# Designing a minibinder for a cyanophage baseplate Pam3 plug gp18 domain-containing protein

The target is a cyanophage baseplate Pam3 plug gp18 domain-containing protein from Fusobacteriaceae.

Target sequence: MLLTKIKLNKRLIPSKIELIIQDEIFYLGFTYNLYDERVYIDLYDKNDNLLQGQEPVILSMPLWSRFQFDVAGNIKKGFPKALIIPNFADSSRVDNINFSNISDVELYIQELVLNE

Starting binder sequence: DFRLLREAEKAKGVDLSKAEVGDVEDSEDGQKRLIQQRARSDRGKLMLILIVFEKDDDGEFQPIRVDMIELQQ

Computed backbone of the complex, before any changes:
Amino acid sequence: MLLTKIKLNKRLIPSKIELIIQDEIFYLGFTYNLYDERVYIDLYDKNDNLLQGQEPVILSMPLWSRFQFDVAGNIKKGFPKALIIPNFADSSRVDNINFSNISDVELYIQELVLNE
Amino acid sequence: DFRLLREAEKAKGVDLSKAEVGDVEDSEDGQKRLIQQRARSDRGKLMLILIVFEKDDDGEFQPIRVDMIELQQ
């Protein structure tokens, strides 16, 4: 089974990891903002070009979805054909995600069916 | 055409009047609009909702496409 979730670890922030989504390579860059205590993620394509930056990790909120779709409702060229959704591993937790609890968070990778 | 939205609501158990206000993007020529919303279904599942509108001959936006994607948790 292909990787469907990524366990986060505060001790590895900042870092950059590789993702493969539907045979395409992407990179996720993790950073931490001291002032708001949030973890942010930058999305890069296979050539290390920034696709979209500084998306905050917010519980159950798909990363970059507002930039991911064109006005016809199709996934933009070059963007992942997946939603990447942060959730606590413990599904009963509903508190805000921040740097202090980021190690309890997983990124769920939900591949999307290609738009017809 | 509101039938498209009502059929999608019925099929997925979503009440769009209770959806969270989301992002709105208009095409450069102003003829199309994408609205993204989030809502919980009647089964408690979090849904990402994409609604594409197009202006009709009277200049009113009409829904022409709706996708409701159950978010995995």
């Amino acid at each position: 089974m292909l990787l469907t979730k990524i366990k986060l670890n505060k001790r590895l922030i900042p870092s950059k990891i590789e993702l493969i989504i539907q045979d395409e390579i992407f990179y996720l860059g993790f950073t931490y903002n001291l002032y708001d205590e949030r973890v942010y993620i930058d999305l890069y394509d296979k050539n290390d070009n920034l696709l979209q930056g500084q998306e905050p990790v917010i519980l159950s909120m798909p990363l970059w979805s507002r930039f991911q779709f064109d006005v016809a409702g199709n996934i933009k060229k070059g963007f992942p054909k997946a939603l990447i959704i942060p959730n606590f591993a413990d599904s009963s937790r509903v508190d805000n995600i921040n740097f202090s609890n980021i190690s309890d968070v997983e990124l769920y990778i939900q591949e999307l069916v290609l738009n017809e | 055409d509101f039938r498209l939205l009502r059929e999608a609501e019925k099929a997925k158990g979503v009440d769009l009047s209770k959806a969270e206000v989301g992002d709105v993007e208009d095409s450069e020529d102003g003829q199309k609009r994408l609205i993204q919303q989030r809502a919980r279904s009647d089964r408690g599942k979090l849904m990402l909702i994409l609604i594409v509108f197009e202006k009709d001959d009277d200049g009113e936006f009409q829904p022409i496409r709706v996708d409701m994607i159950e978010l995995q948790q």

All structures and binding effects here are model predictions, and none is an experimental measurement.

## 1. E25L and R38I

Problem: Do E25L and R38I together improve binding to the target?

Solution: No, predicted binding is far worse. In the starting binder, E25 on strand 1 rests against target V71, and R38 on strand 2 grazes target M61. The mutant trades both charges for hydrophobic side chains and cannot be placed reliably, so neither mutation can be singled out.

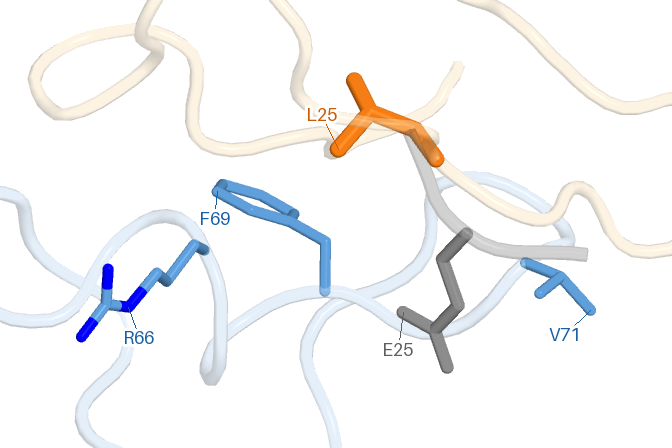
E25L overlaid on the earlier pose near target R66, F69 and V71, with the old side chain gray, the new one orange and target residues blue. In every panel, a dashed line is a polar contact in that particular model; the discussion ignores those that don't recur across predictions.

## 2. L34Y

Problem: How does L34Y alter the interaction between binder and target?

Solution: The predicted interaction is greatly diminished. Binder L34, on strand 2, nestles against target F69 and V71, whereas the tyrosine mutant has no dependable binding pose. This hydrophobic patch may lack room for a larger ring with a polar tip.

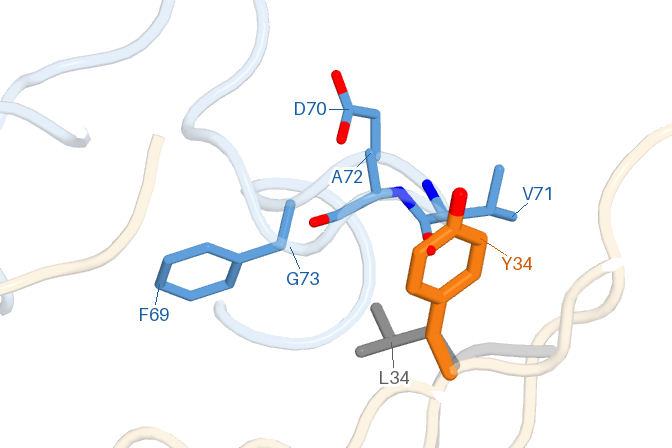
L34Y overlaid on the earlier pose beside target F69, V71 and A72.

## 3. R38F and Q72A

Problem: Are R38F and Q72A tolerated without loss of affinity?

Solution: Yes, and predicted affinity even improves. Binder F38 lies against target M61 and P62, a nonpolar surface that plausibly suits a ring better than a charge. Near the binder's C-terminus, loop residue A72 keeps glutamine's contact and backbone hydrogen bond with target Q110. It also meets target L3 and Y108 and bonds to N87 through its backbone. Either mutation may be responsible, and both enter the current lead.

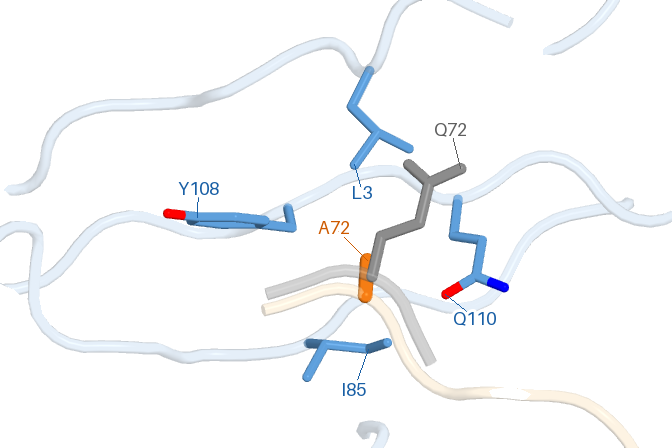
Q72A among target L3, I85, Y108 and Q110.

## 4. L50N

Problem: How would L50N change the binder's engagement with the target?

Solution: Predicted engagement is about the same, so the current lead stays. On binder strand 3, L50 leans on target F69, which the polar asparagine only brushes. Binder Q36 gains packing and a hydrogen bond with target S65, perhaps compensating.

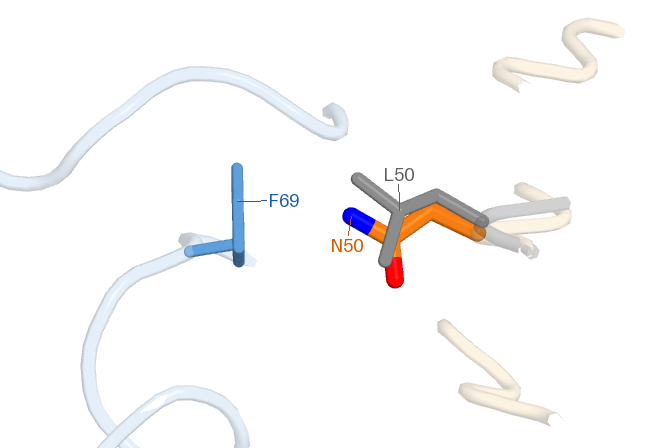
L50N next to target F69.

## 5. F2R and Q36P

Problem: Does the F2R and Q36P mutant gain or lose affinity?

Solution: It loses a great deal of predicted affinity and has no reliable pose. Binder F2, in a loop, makes no lasting target contact, while Q36 on strand 2 hydrogen-bonds to the backbone of target S65. Proline cannot supply that bond and tends to disrupt strands, making it the likelier, though unproven, cause.

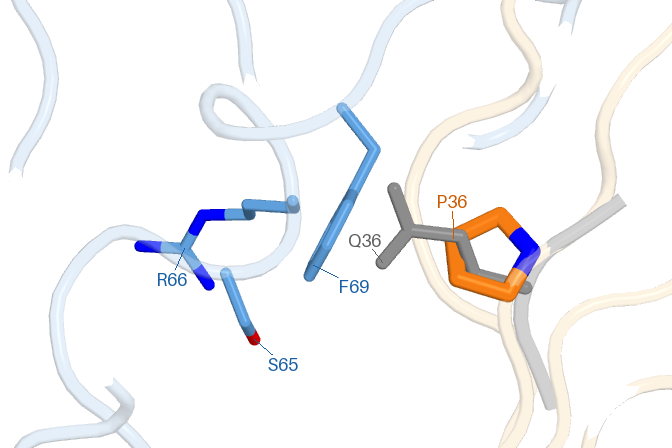
Q36P near target S65, R66 and F69.

## 6. G22H

Problem: Would G22H strengthen how the binder grips the target?

Solution: Yes, the predicted grip is stronger. Binder G22, on strand 1, has no lasting contact. Histidine hydrogen-bonds to target S65 and lies against R66, so its polar ring appears to recruit more of this short helix. G22H joins the current lead.

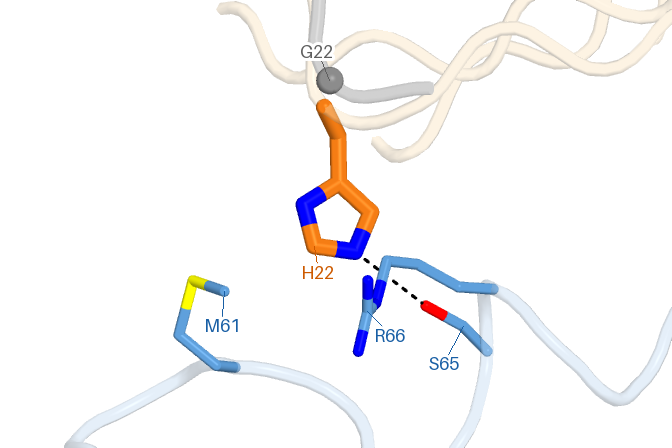
G22H beside target M61, S65 and R66.

## 7. R65K

Problem: Does R65K improve binding to the target?

Solution: No, it is predicted to be roughly neutral and is not adopted. On binder strand 4, R65 hydrogen-bonds to target N74 and the backbones of A72 and G73, and touches G73 and N115. Lysine retains the charge and the N74 bond, but otherwise bonds to the N115 backbone instead. Binder I69 also gains target L114, and the exchange seems to balance.

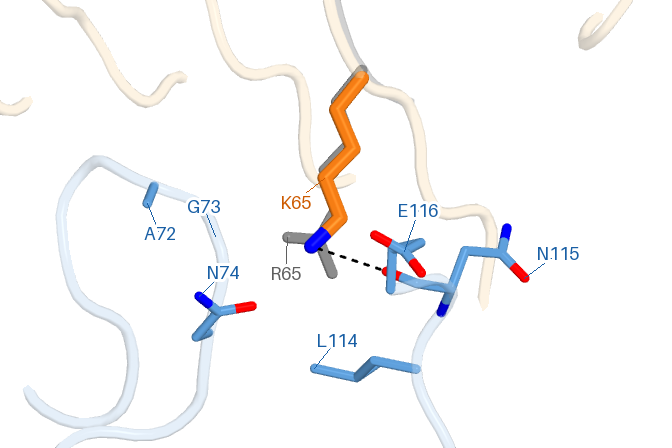
R65K among target A72, G73, N74 and N115.

## 8. Q36F and A72F

Problem: How do Q36F and A72F alter the interaction?

Solution: The predicted interaction is sharply diminished. Binder F36 touches target S65, R66 and F69 but forfeits the hydrogen bond to the S65 backbone. Binder F72 reaches target M1 while losing Y108 and the N87 bond. Binder H22 gains target M61 but loses its S65 bond, and L34 leaves target F69. The new rings may displace neighbors, though their effects cannot be separated here.

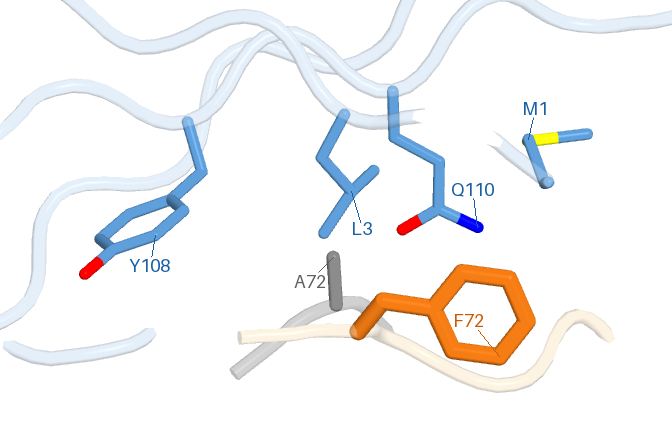
A72F near target M1, L3, Y108 and Q110.

## 9. L34Y and L50A

Problem: Are L34Y and L50A tolerated without loss of affinity?

Solution: No, predicted affinity falls steeply, and no trustworthy pose emerges. Both binder leucines normally touch target F69. Shrinking one does not rescue enlarging the other, and L34Y, already damaging alone, could account for the result.

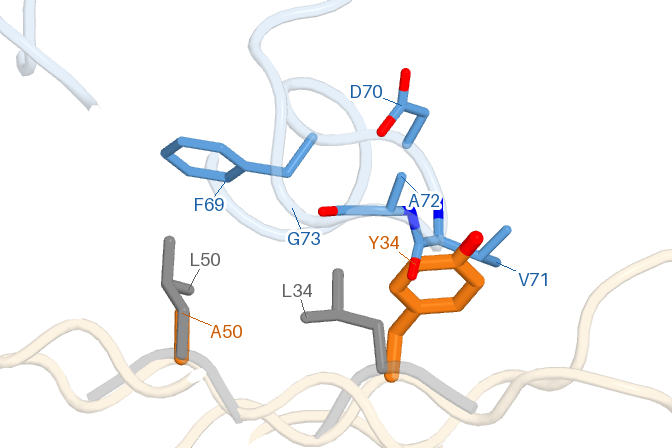
L34Y and L50A overlaid on the earlier pose near target F69, V71 and A72.

## 10. E25F and R33L

Problem: How would E25F and R33L change engagement with the target?

Solution: They greatly weaken predicted engagement. Binder position 25 shifts from target V71 to R66, while position 33, on strand 2, only skims V71 with either side chain. Binder H22 loses its bond to target S65, L34 loses F69, and A72 loses L3. Such scattered losses suggest the whole binder sits less well.

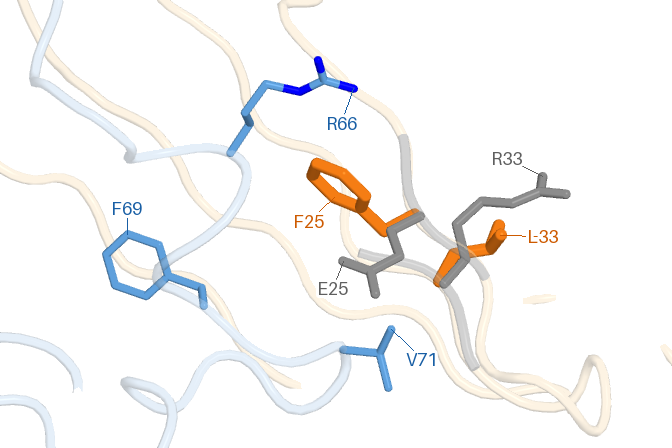
E25F and R33L near target R66, F69 and V71.

## 11. L50T and A72F

Problem: Does the L50T and A72F mutant gain or lose affinity?

Solution: It loses much of its predicted affinity. The short binder T50 no longer reaches target F69, and F72 keeps only Q110, giving up L3, Y108 and N87. Binder Q36 gains contact and a bond with target S65, but H22 loses its bond there. Both mutated sites hold the target less fully, so either may contribute.

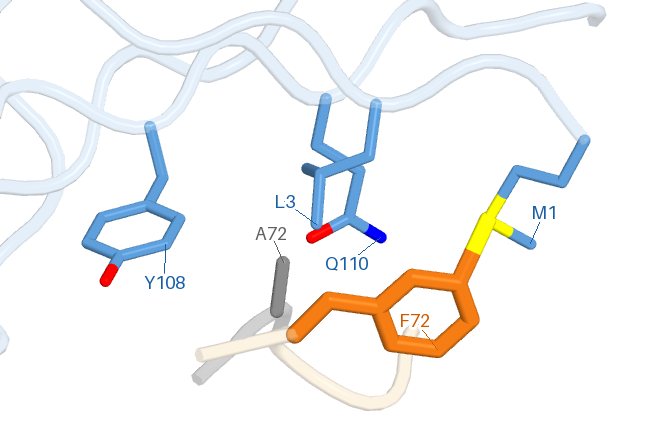
A72F beside target M1, L3, Y108 and Q110.

## 12. F38L and A72Q

Problem: Would F38L and A72Q strengthen the binder's grip?

Solution: No, the predicted grip weakens. Binder L38 keeps target M61 but misses P62, and the restored Q72 loses target Y108 and the N87 bond. Binder R65 also releases target G73. New contacts from binder L46 to target S60, and from Q73 to N87 and F88, apparently fall short of compensating.

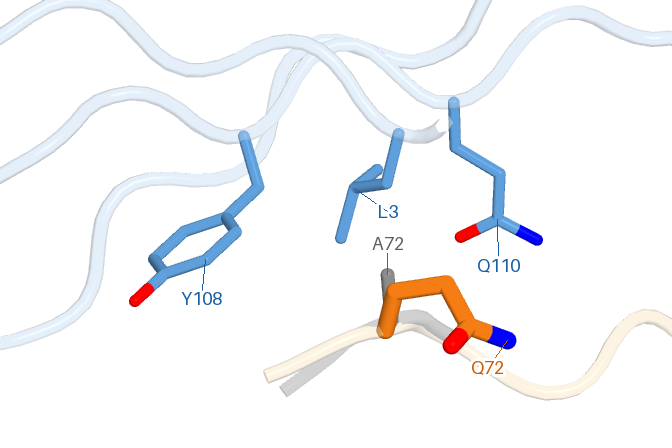
A72Q near target L3, Y108 and Q110.

## 13. E25Y and A72L

Problem: Do E25Y and A72L improve binding to the target?

Solution: No, they make predicted binding worse. Binder Y25 touches target V71 just as glutamate does. Binder L72 holds Q110 but loses L3, Y108 and N87, and H22 drops its bond to target S65. The added hydrophobic bulk brings no new partners, although neither mutation is isolated.

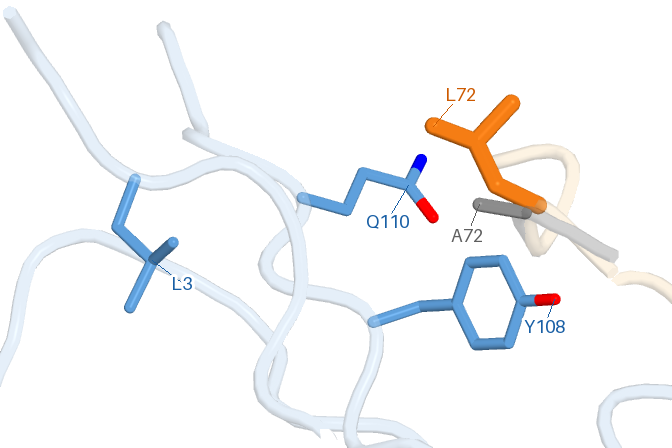
A72L near target L3, Y108 and Q110.

## 14. L48M and R65K

Problem: How do L48M and R65K alter the interaction?

Solution: The predicted interaction is enhanced. On binder strand 3, the longer, flexible M48 keeps leucine's contact with target L83 and also reaches F69. Binder K65 bonds to target N74 and the G73 and N115 backbones, letting go of A72. Binder Q36 settles against target S65 as H22 loses its bond there. Since R65K alone is neutral, the gain probably comes from methionine or the combination. Both enter the current lead.

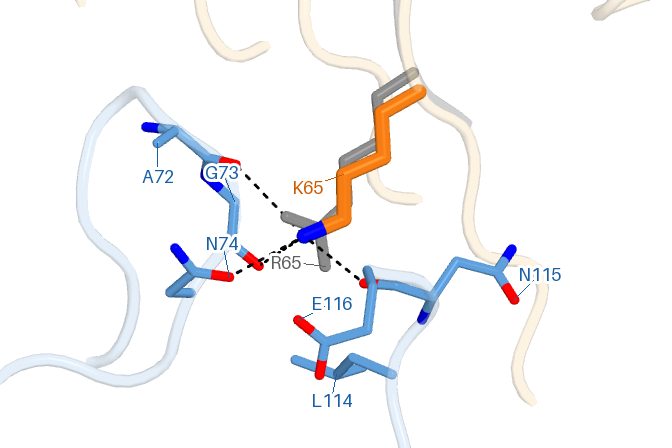
R65K among target G73, N74, L114 and N115.

## 15. L50Y

Problem: Is L50Y tolerated without loss of affinity?

Solution: No, the predicted loss is large. Binder Y50 still touches target F69 and adds a hydrogen bond to the S65 backbone. However, binder L34 and M48 both lose F69, and Q36 no longer rests against S65. The bulky ring seems to crowd out its neighbors.

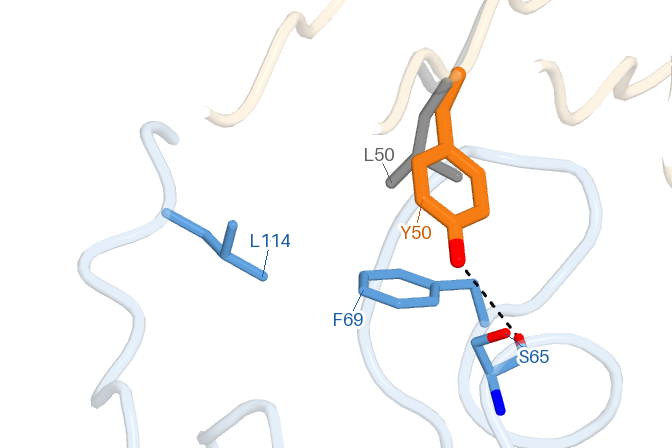
L50Y near target S65, F69 and L114.

## 16. L50M and Q73F

Problem: How would L50M and Q73F change engagement with the target?

Solution: They weaken predicted engagement. Binder M50 preserves the contact with target F69. At the binder's C-terminus, Q73 only grazes target N87 and Y108, whereas F73 lies against both, plus S60 and I85. Yet binder L34 loses F69, K65 loses its N115 backbone bond, and A72 loses its N87 bond. These losses may outweigh the added packing.

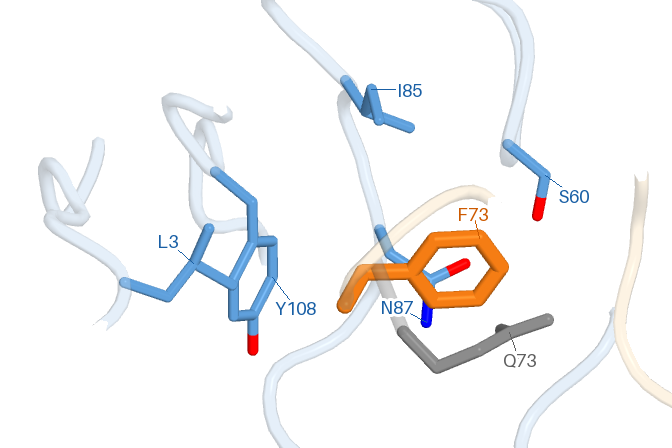
Q73F among target S60, I85, N87 and Y108.

## 17. F2R and A72F

Problem: Does the F2R and A72F mutant gain or lose affinity?

Solution: Neither; predicted affinity is about the same, and the current lead stays. Binder position 2 still has no lasting contact. Binder F72 swaps target Y108 for M1 while keeping L3 and its backbone bonds to N87 and Q110, and K65 gains target E116. This suggests that the accompanying mutations, or the different lead, contribute to the poor results of mutants 8 and 11.

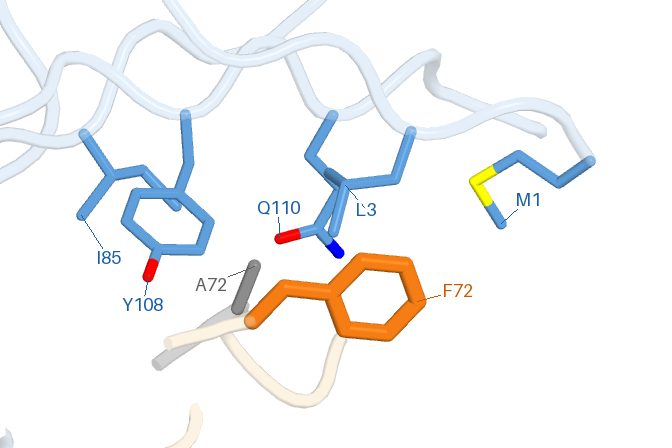
A72F near target M1, L3, Y108 and Q110.

## What this target wants

The best design is mutant 14, carrying G22H, R38F, L48M, R65K and Q72A. Its modelled interface is confident, and it is predicted to bind far better than the starting binder.

Final binder sequence: DFRLLREAEKAKGVDLSKAEVHDVEDSEDGQKRLIQQFARSDRGKLMMILIVFEKDDDGEFQPIKVDMIELAQ

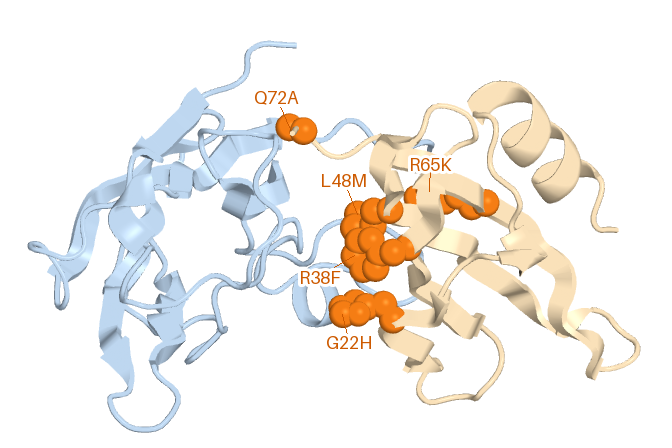
The final complex, with the target pale blue, the binder pale orange and side chains that differ from the start as orange spheres.

The predictions favor medium-sized hydrophobic side chains around target F69: leucine at binder 34 and 50, and methionine at 48. Position 50 also tolerates asparagine, but tyrosine at 34 or 50 is strongly disfavored.

Around target M61, P62, S65 and R66, they favor histidine at binder 22, hydrogen-bonding glutamine at 36 and phenylalanine at 38. Binder strand 4 and the tail follow the target's C-terminal stretch, with lysine or arginine at 65 bonding to target N74, and I69 and L71 supplying nonpolar contacts. Alanine suits 72, leaving its backbone bonded to target N87 and Q110, though phenylalanine can fit.

Replacing binder E25 or Q36 is best avoided, although both are tested only in paired mutations. Above all, the predictions disfavor extra bulk that gains contacts at its neighbors' expense.